Designing a nanobody against the DAC domain of DisA

A leucine on the first helix of the target lies in the middle of the site, where the starting nanobody surrounds it with hydrophobic side chains. The target is the DAC domain of the DNA integrity scanning protein DisA from Clostridium botulinum. All structures and binding effects here are computed predictions, not experimental findings.

Target sequence: DKELMNILKIMAPGTPLREGLENILRAKTGGLLILGDSDQILKLVDGGFKINSEYSPSYVYELAKMDGSIVLSSDLKKILCANAQLIPDSSIPTFETGTRHRTADRVAKQTGAIVIAISQRRNIITVYKGGIKYVLRDS

Starting nanobody: QLQLVESGGGLVQAGGSLRLSCTASGSTYIMGWFRQGPGKEREFVASIVTSSGETYYVDSVKGRFTISRDNAKNTLYLQMNSLKSEDTAVYYCAALTRSGRTVDLHWGKGTRVTVSS

Computed backbone of the complex, before any changes:
């Protein structure tokens, strides 16, 4: 399954993305990240700060301290913006209970993007894609 | 919490063989091997679907590596033949577990394989 293998590859320990996500988790700030910059994705992004910097695990750590979301380029090499609100169609069903995770699930369903929600309370990283949630477990 | 324990890594001369093992502490949906060579990103090597036994390989190992599984022992194997220096890497076991629309992703800590020329 190409989708499963792609998720495993980009989320594997030792990748720059995984390092950034773990930094955010250790910071206990929570996080919401969307991977992609298609027109469909950008239509849902409201407000925030334009960043346009090279991706760095330390940069996403700092940016996640703000509310809202971080938008990464499709190739995962750039941070496009931070502190942005994602406004998905509220009629899209979700079984998630927390606002961050409900938003992530809906955006992923609506756009087809990979959306990552980080829960400081549960100490868990959850990835949403195509109506499936992928939970990252310890190695 | 699913645990994955790899073994079987070591030093081997080019042309040689090694068999890696990975024991899972519970049921899995898919198991597989990834590897990370010096200065490289982690890459997929091979996977097997637990129920059907269907296998997938990256082109660079096809015909040389064989993935298999002992269902009774929840143990994944990677038989590596005709080893090349390019196969030098830390090999990581990975497993997916699934409950409905939720997939849990698990990785092991890895076992080192060094192929000397």
């Amino acid at each position: 399954d190409k989708e499963l293998m792609n998720i495993l590859k980009i989320m594997a320990p030792g990748t720059p993305l995984r390092e950034g996500l773990e930094n955010i988790l250790r910071a206990k700030t929570g996080g919401l990240l969307i991977l992609g910059d298609s027109d469909q994705i950008l239509k849902l992004v409201d407000g925030g700060f334009k960043i346009n910097s090279e991706y760095s695990p330390s940069y996403v750590y700092e940016l996640a301290k703000m509310d809202g979301s971080i938008v990464l380029s499709s190739d995962l090499k750039k941070i496009l913006c931070a502190n942005a609100q994602l406004i998905p169609d509220s009629s899209i069903p979700t079984f998630e209970t927390g606002t961050r995770h409900r938003t992530a699930d809906r955006v992923a369903k609506q756009t087809g993007a990979i959306v990552i929600a980080i829960s400081q309370r549960r100490n868990i990283i959850t990835v949403y894609k195509g109506g499936i949630k992928y939970v990252l477990r310890d190695s | 919490q699913l645990q994955l324990v790899e073994s079987g890594g070591g030093l081997v001369q080019a042309g040689g063989s090694l068999r890696l093992s990975c024991t899972a502490s519970g049921s899995t949906y898919i198991m597989g091997w990834f590897r990370q060579g010096p200065g490289k990103e982690r890459e997929f090597v091979a996977s097997i679907v637990t129920s059907s036994g269907e296998t997938y390989y990256v082109d660079s190992v096809k015909g040389r590596f064989t993935i298999s599984r002992d269902n009774a022992k929840n143990t994944l194997y990677l038989q590596m033949n005709s080893l090349k220096s390019e196969d030098t890497a830390v090999y990581y076991c990975a497993a997916l577990t699934r409950s409905g629309r939720t997939v849990d992703l698990h990785w092991g800590k890895g076992t080192r394989v060094t192929v000397s020329s």

Numbering runs sequentially along each chain, with no antibody scheme. The leucine is target L8, touched by binder F34, L96, L105 and W107. Nearby, binder residues 101 to 105 pair through backbone hydrogen bonds with the target stretch from K133 to R137. Each round changes the parent sequence, meaning the best binder design so far.

Round 1 changes L to V at position 96 and D to E at position 104. Binder L96 rests on target L8, and D104 forms a salt bridge with target R137. Predicted affinity increases greatly, and both changes enter the parent sequence. V96 touches target L4 instead, E104 keeps the salt bridge, and binder W107 gains a hydrogen bond to the target L8 backbone. The smaller valine may let the helix settle differently, but the two effects cannot be separated.

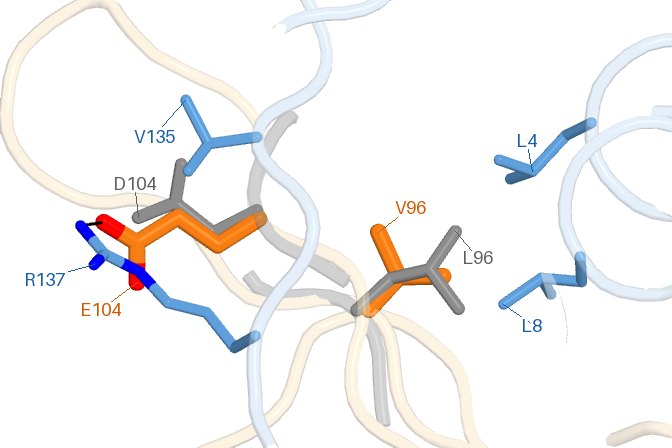
L to V at position 96 and D to E at position 104, with old side chains gray, new ones orange, and target L4, L8, V135 and R137 blue. Here and below, any dashes link polar atoms that lie close in one sampled model; the text counts only contacts that most of the models share.

Round 2 changes V to I at position 49, T to W at position 50 and T to I at position 102. Only T102 has steady contacts, with target K133 and V135. The set is predicted to be harmless but no help, so the parent sequence stays. I102 only grazes K133, and the other two still have no steady partner, which probably explains why even tryptophan is tolerated.

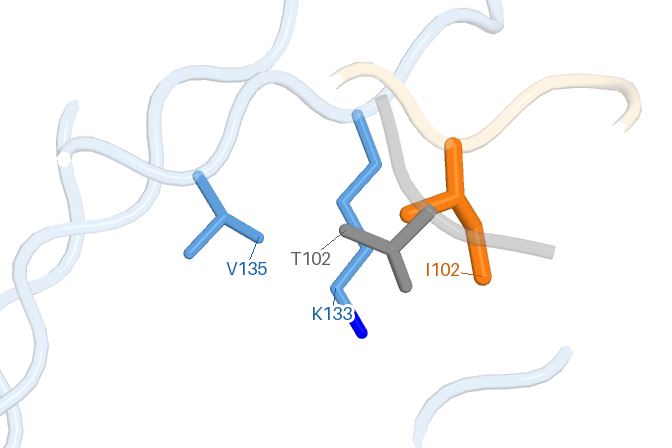
T to I at position 102, beside target K133 and V135.

Round 3 changes V to L at position 96 and E to Y at position 104, replacing residues that touch target L4 and R137, respectively. This is predicted to impair binding severely and is dropped. The binder shifts, with L96 on target L8 and Y104 on target V135 and D138. Losing the R137 contact may contribute, as may the lost hydrogen bond from binder R42 to target P13.

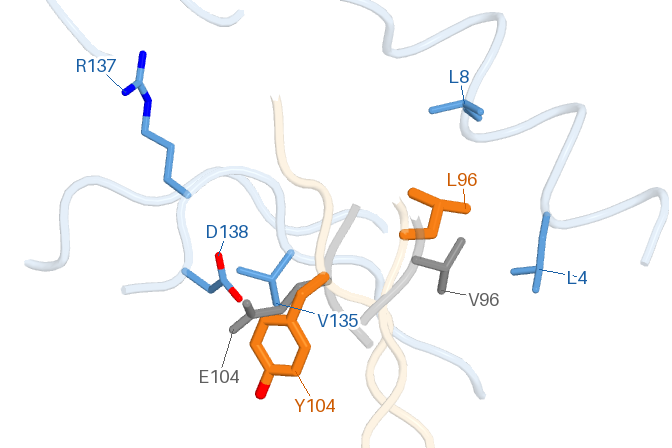
V to L at position 96 and E to Y at position 104, near target L4, L8, V135, R137 and D138.

Round 4 changes V to L at position 96 and L to V at position 105. V96 touches target L4, while L105 lies against target L8 and Y134. The variant is expected to be a far weaker binder and is set aside. L96 reaches both target leucines, and V105 keeps the backbone pairing but trades Y134 for target L136. Valine may be too short to cover the tyrosine.

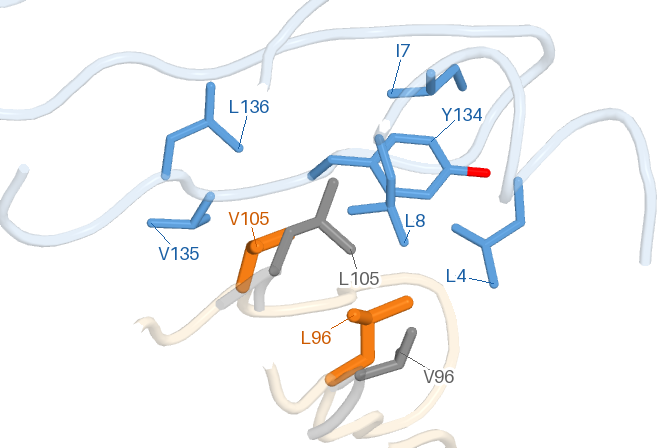
V to L at position 96 and L to V at position 105, with target L4, L8, Y134 and L136.

Round 5 pairs E to M at position 104 with L to V at position 105. The glutamate bridges to target R137, and the leucine contacts target L8 and Y134. Predicted affinity decreases sharply, and neither change is kept. M104 lies along target V135 and R137 without a charge to offer, while V105 again misses Y134. Either loss could matter, and binder W107 also leaves L8.

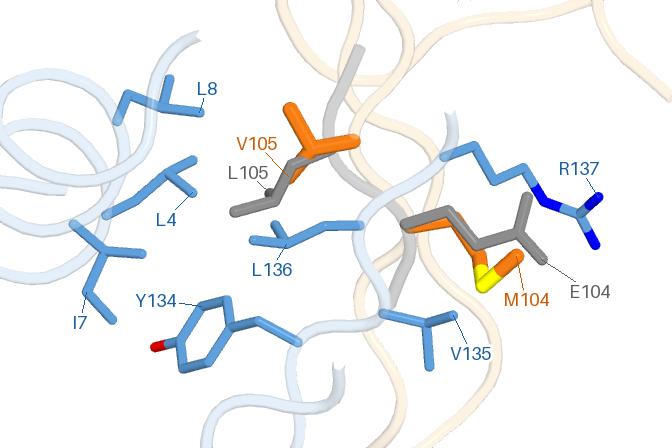
E to M at position 104 and L to V at position 105, with target L8, Y134, V135 and R137.

Round 6 changes T to V at position 102, which touches target K133 and V135, and L to D at position 105, which touches target L8 and Y134. The pair is expected to hurt binding and is discarded. In a shifted pose, V102 retains K133, while binder D105 leaves L8 and forms a salt bridge with target R18. Perhaps the short aspartate reaches that arginine only at a cost to packing elsewhere.

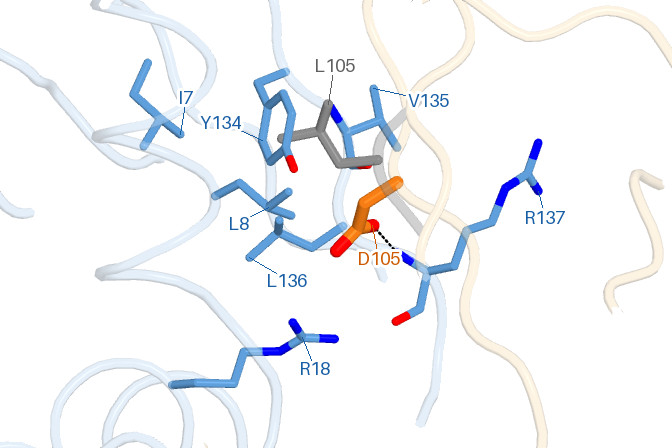
L to D at position 105, among target L8, R18, Y134 and L136.

Round 7 changes E to S at position 104 and L to F at position 105. The old residues contact target R137 and the target L8 and Y134 patch, respectively. This is predicted to be harmful, so the parent sequence stands. S104 hydrogen-bonds to R137, and F105 extends to target L4, I7 and L136. The wider packing apparently fails to offset other losses, including the salt bridge and the hydrogen bond from binder W107 to L8.

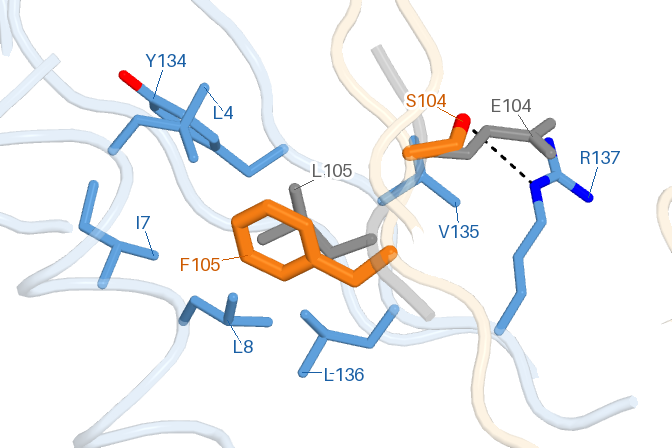
E to S at position 104 and L to F at position 105, with target L4, I7, L8, Y134 and R137.

Round 8 changes Y to H at position 56 and L to Y at position 105. Y56 merely brushes target D1, and L105 sits on target L8 and Y134. Predicted affinity is essentially unchanged, and the changes are not adopted. H56 has no lasting contact. Y105 packs like the phenylalanine and adds a hydrogen bond to the target L4 backbone. A ring therefore seems to fit here, with that bond or the retained E104 possibly explaining the difference from round 7.

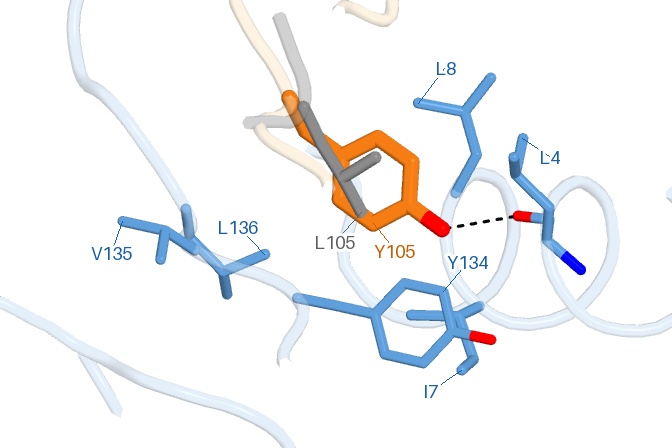
L to Y at position 105, with target L4, I7, L8 and Y134.

Round 9 changes Y to K at position 29, E to H at position 104 and L to D at position 105. Y29 has no steady partner, E104 pairs with target R137, and L105 touches target L8 and Y134. A much weaker binder is expected, and the variant is dropped. The pose moves, K29 stays unengaged, and H104 meets target V135 and D138. Binder D105 bridges to target R18 but loses its backbone pairing, a plausible source of the damage.

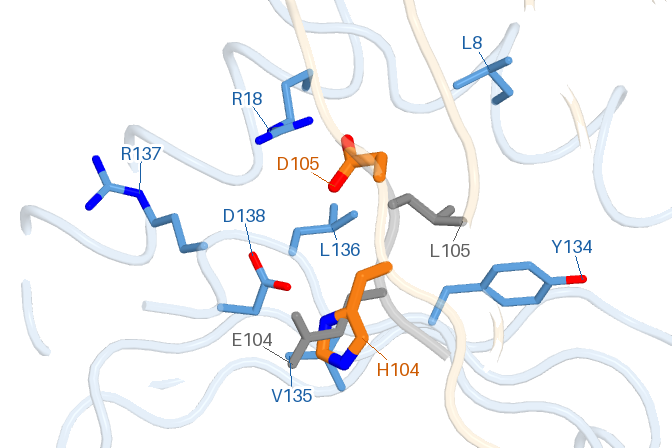
E to H at position 104 and L to D at position 105, near target R18, V135, R137 and D138.

Round 10 changes T to V at position 102 and E to H at position 104. The threonine touches target K133 and V135, and the glutamate bridges to target R137. This is predicted to improve binding slightly and becomes the parent sequence. V102 keeps the same partners, while H104 lies against V135 and R137 and hydrogen-bonds to the latter. Packing plus a hydrogen bond can apparently replace the salt bridge.

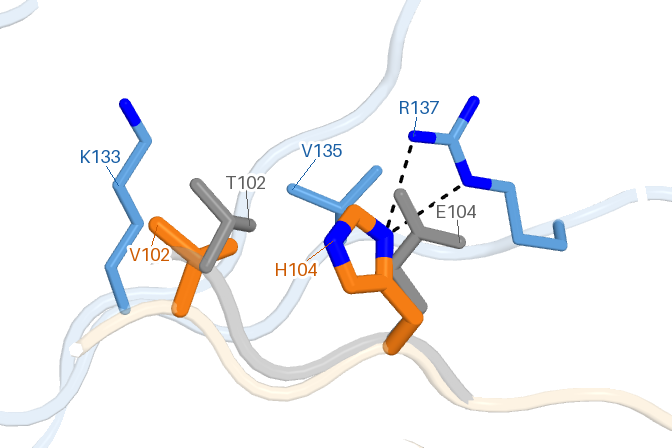
T to V at position 102 and E to H at position 104, along target K133, V135 and R137.

Round 11 changes V to I at position 96, which contacts target L4, and V to E at position 102, which contacts target K133 and V135. Binding is expected to stay about the same, and both valines remain. I96 adds target L8, and E102 adds a salt bridge to K133. The contacts alone do not explain the lack of benefit.

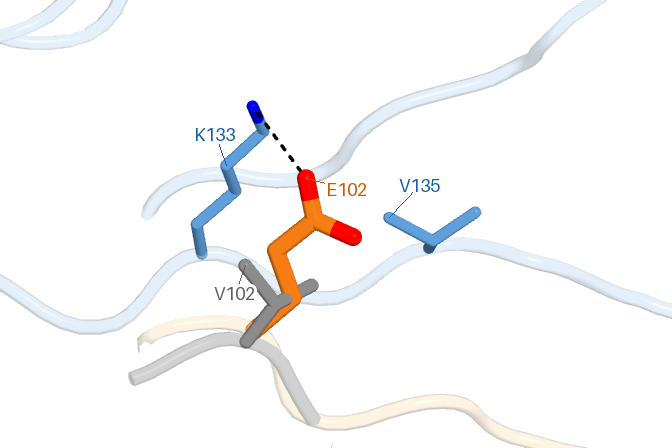
V to E at position 102, beside target K133 and V135.

Round 12 changes H to S at position 104 and L to F at position 105. H104 touches target V135 and R137, and L105 touches target L8 and Y134. Predicted affinity decreases, so the parent sequence is retained. As in round 7, serine hydrogen-bonds to R137, phenylalanine packs broadly, and binder W107 loses its hydrogen bond. With no salt bridge to lose at 104, reduced packing there or disturbance of W107 is a likelier shared cause.

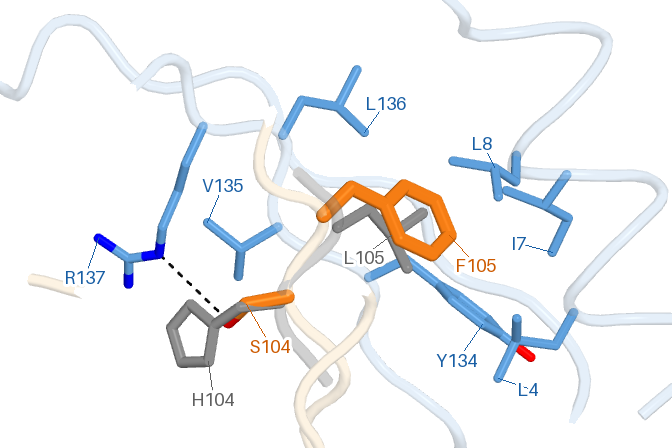
H to S at position 104 and L to F at position 105, with target L8, Y134, V135 and R137.

Round 13 changes V to L at position 96, R to E at position 98 and H to S at position 104. V96 touches target L4, R98 has no stable contact, and H104 touches target V135 and R137. The combination is predicted to be very harmful and is rejected. The binder cannot be placed reliably on the target, so no contacts are available to explain why.

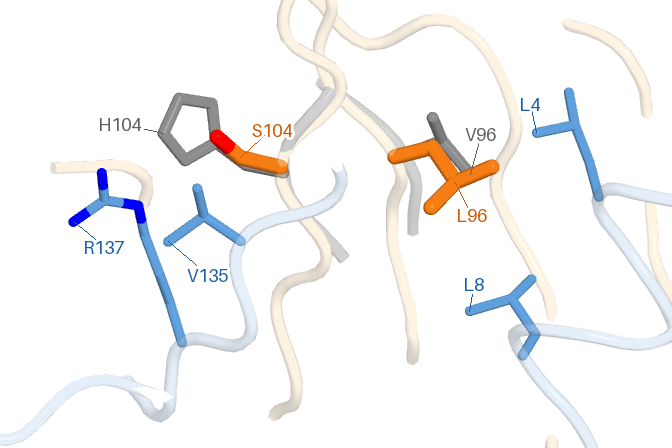
V to L at position 96 and H to S at position 104, with target L4, L8, V135 and R137.

Round 14 changes E to R at position 54, V to L at position 96 and L to E at position 105. E54 has no steady partner, V96 touches target L4, and L105 touches target L8 and Y134. The result is expected to be a stronger binder, and all three changes are kept. R54 remains unengaged, while L96 spans L4, L8 and Y134. E105 forms a salt bridge with target R18, lies against target Y134 and L136, and keeps its backbone bond to target V135. Glutamate may reach R18 more comfortably than aspartate, while L96 covers the L8 surface that position 105 vacates. Such cooperation could explain why earlier returns to L96 fare poorly, although no variant isolates it.

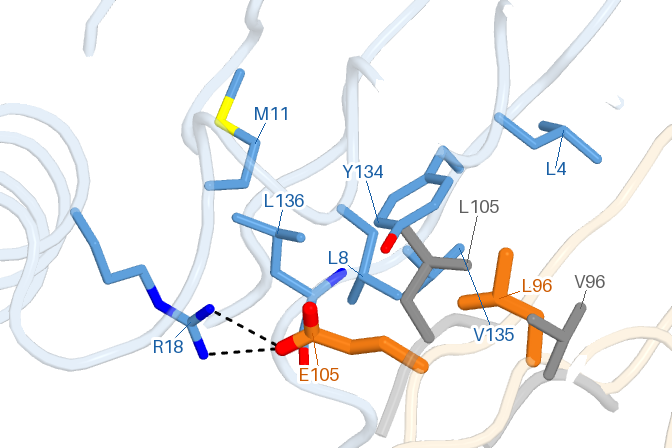
V to L at position 96 and L to E at position 105, among target L4, L8, R18, Y134 and L136.

The round 14 design is the best overall. Its interface is confidently modelled, and it is predicted to bind far better than the starting nanobody.

Final sequence: QLQLVESGGGLVQAGGSLRLSCTASGSTYIMGWFRQGPGKEREFVASIVTSSGRTYYVDSVKGRFTISRDNAKNTLYLQMNSLKSEDTAVYYCAALTRSGRVVHEHWGKGTRVTVSS

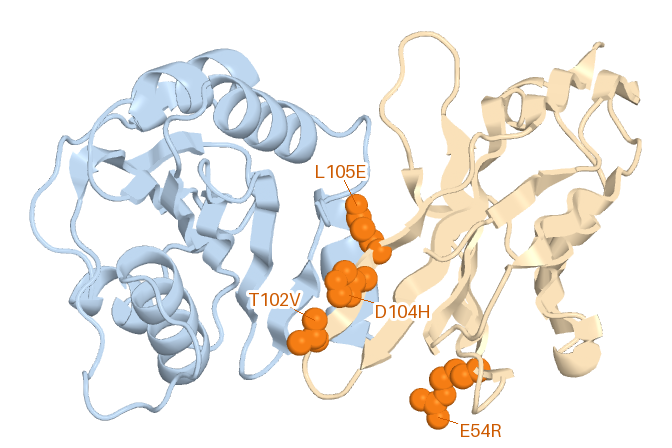
The whole final complex, with the target pale blue, the binder pale orange and side chains that differ from the start as orange spheres.

The predictions favor a binder that covers the target helix around L4, M5 and L8 with hydrophobic side chains, here F34, F44, L96 and W107, and pairs positions 101, 103 and 105 with the target backbone at K133 and V135. Binder positions 96 and 105 seem best chosen together: valine suits 96 when 105 is leucine, but the best design has leucine at 96 and a glutamate at 105 that reaches target R18.

At binder position 104, the predictions favor histidine or glutamate, which combine packing with polar groups, while 102 tolerates varied side chains. They discourage valine, aspartate or phenylalanine at 105 and serine, methionine or tyrosine at 104, with the caution that each appears only alongside other changes.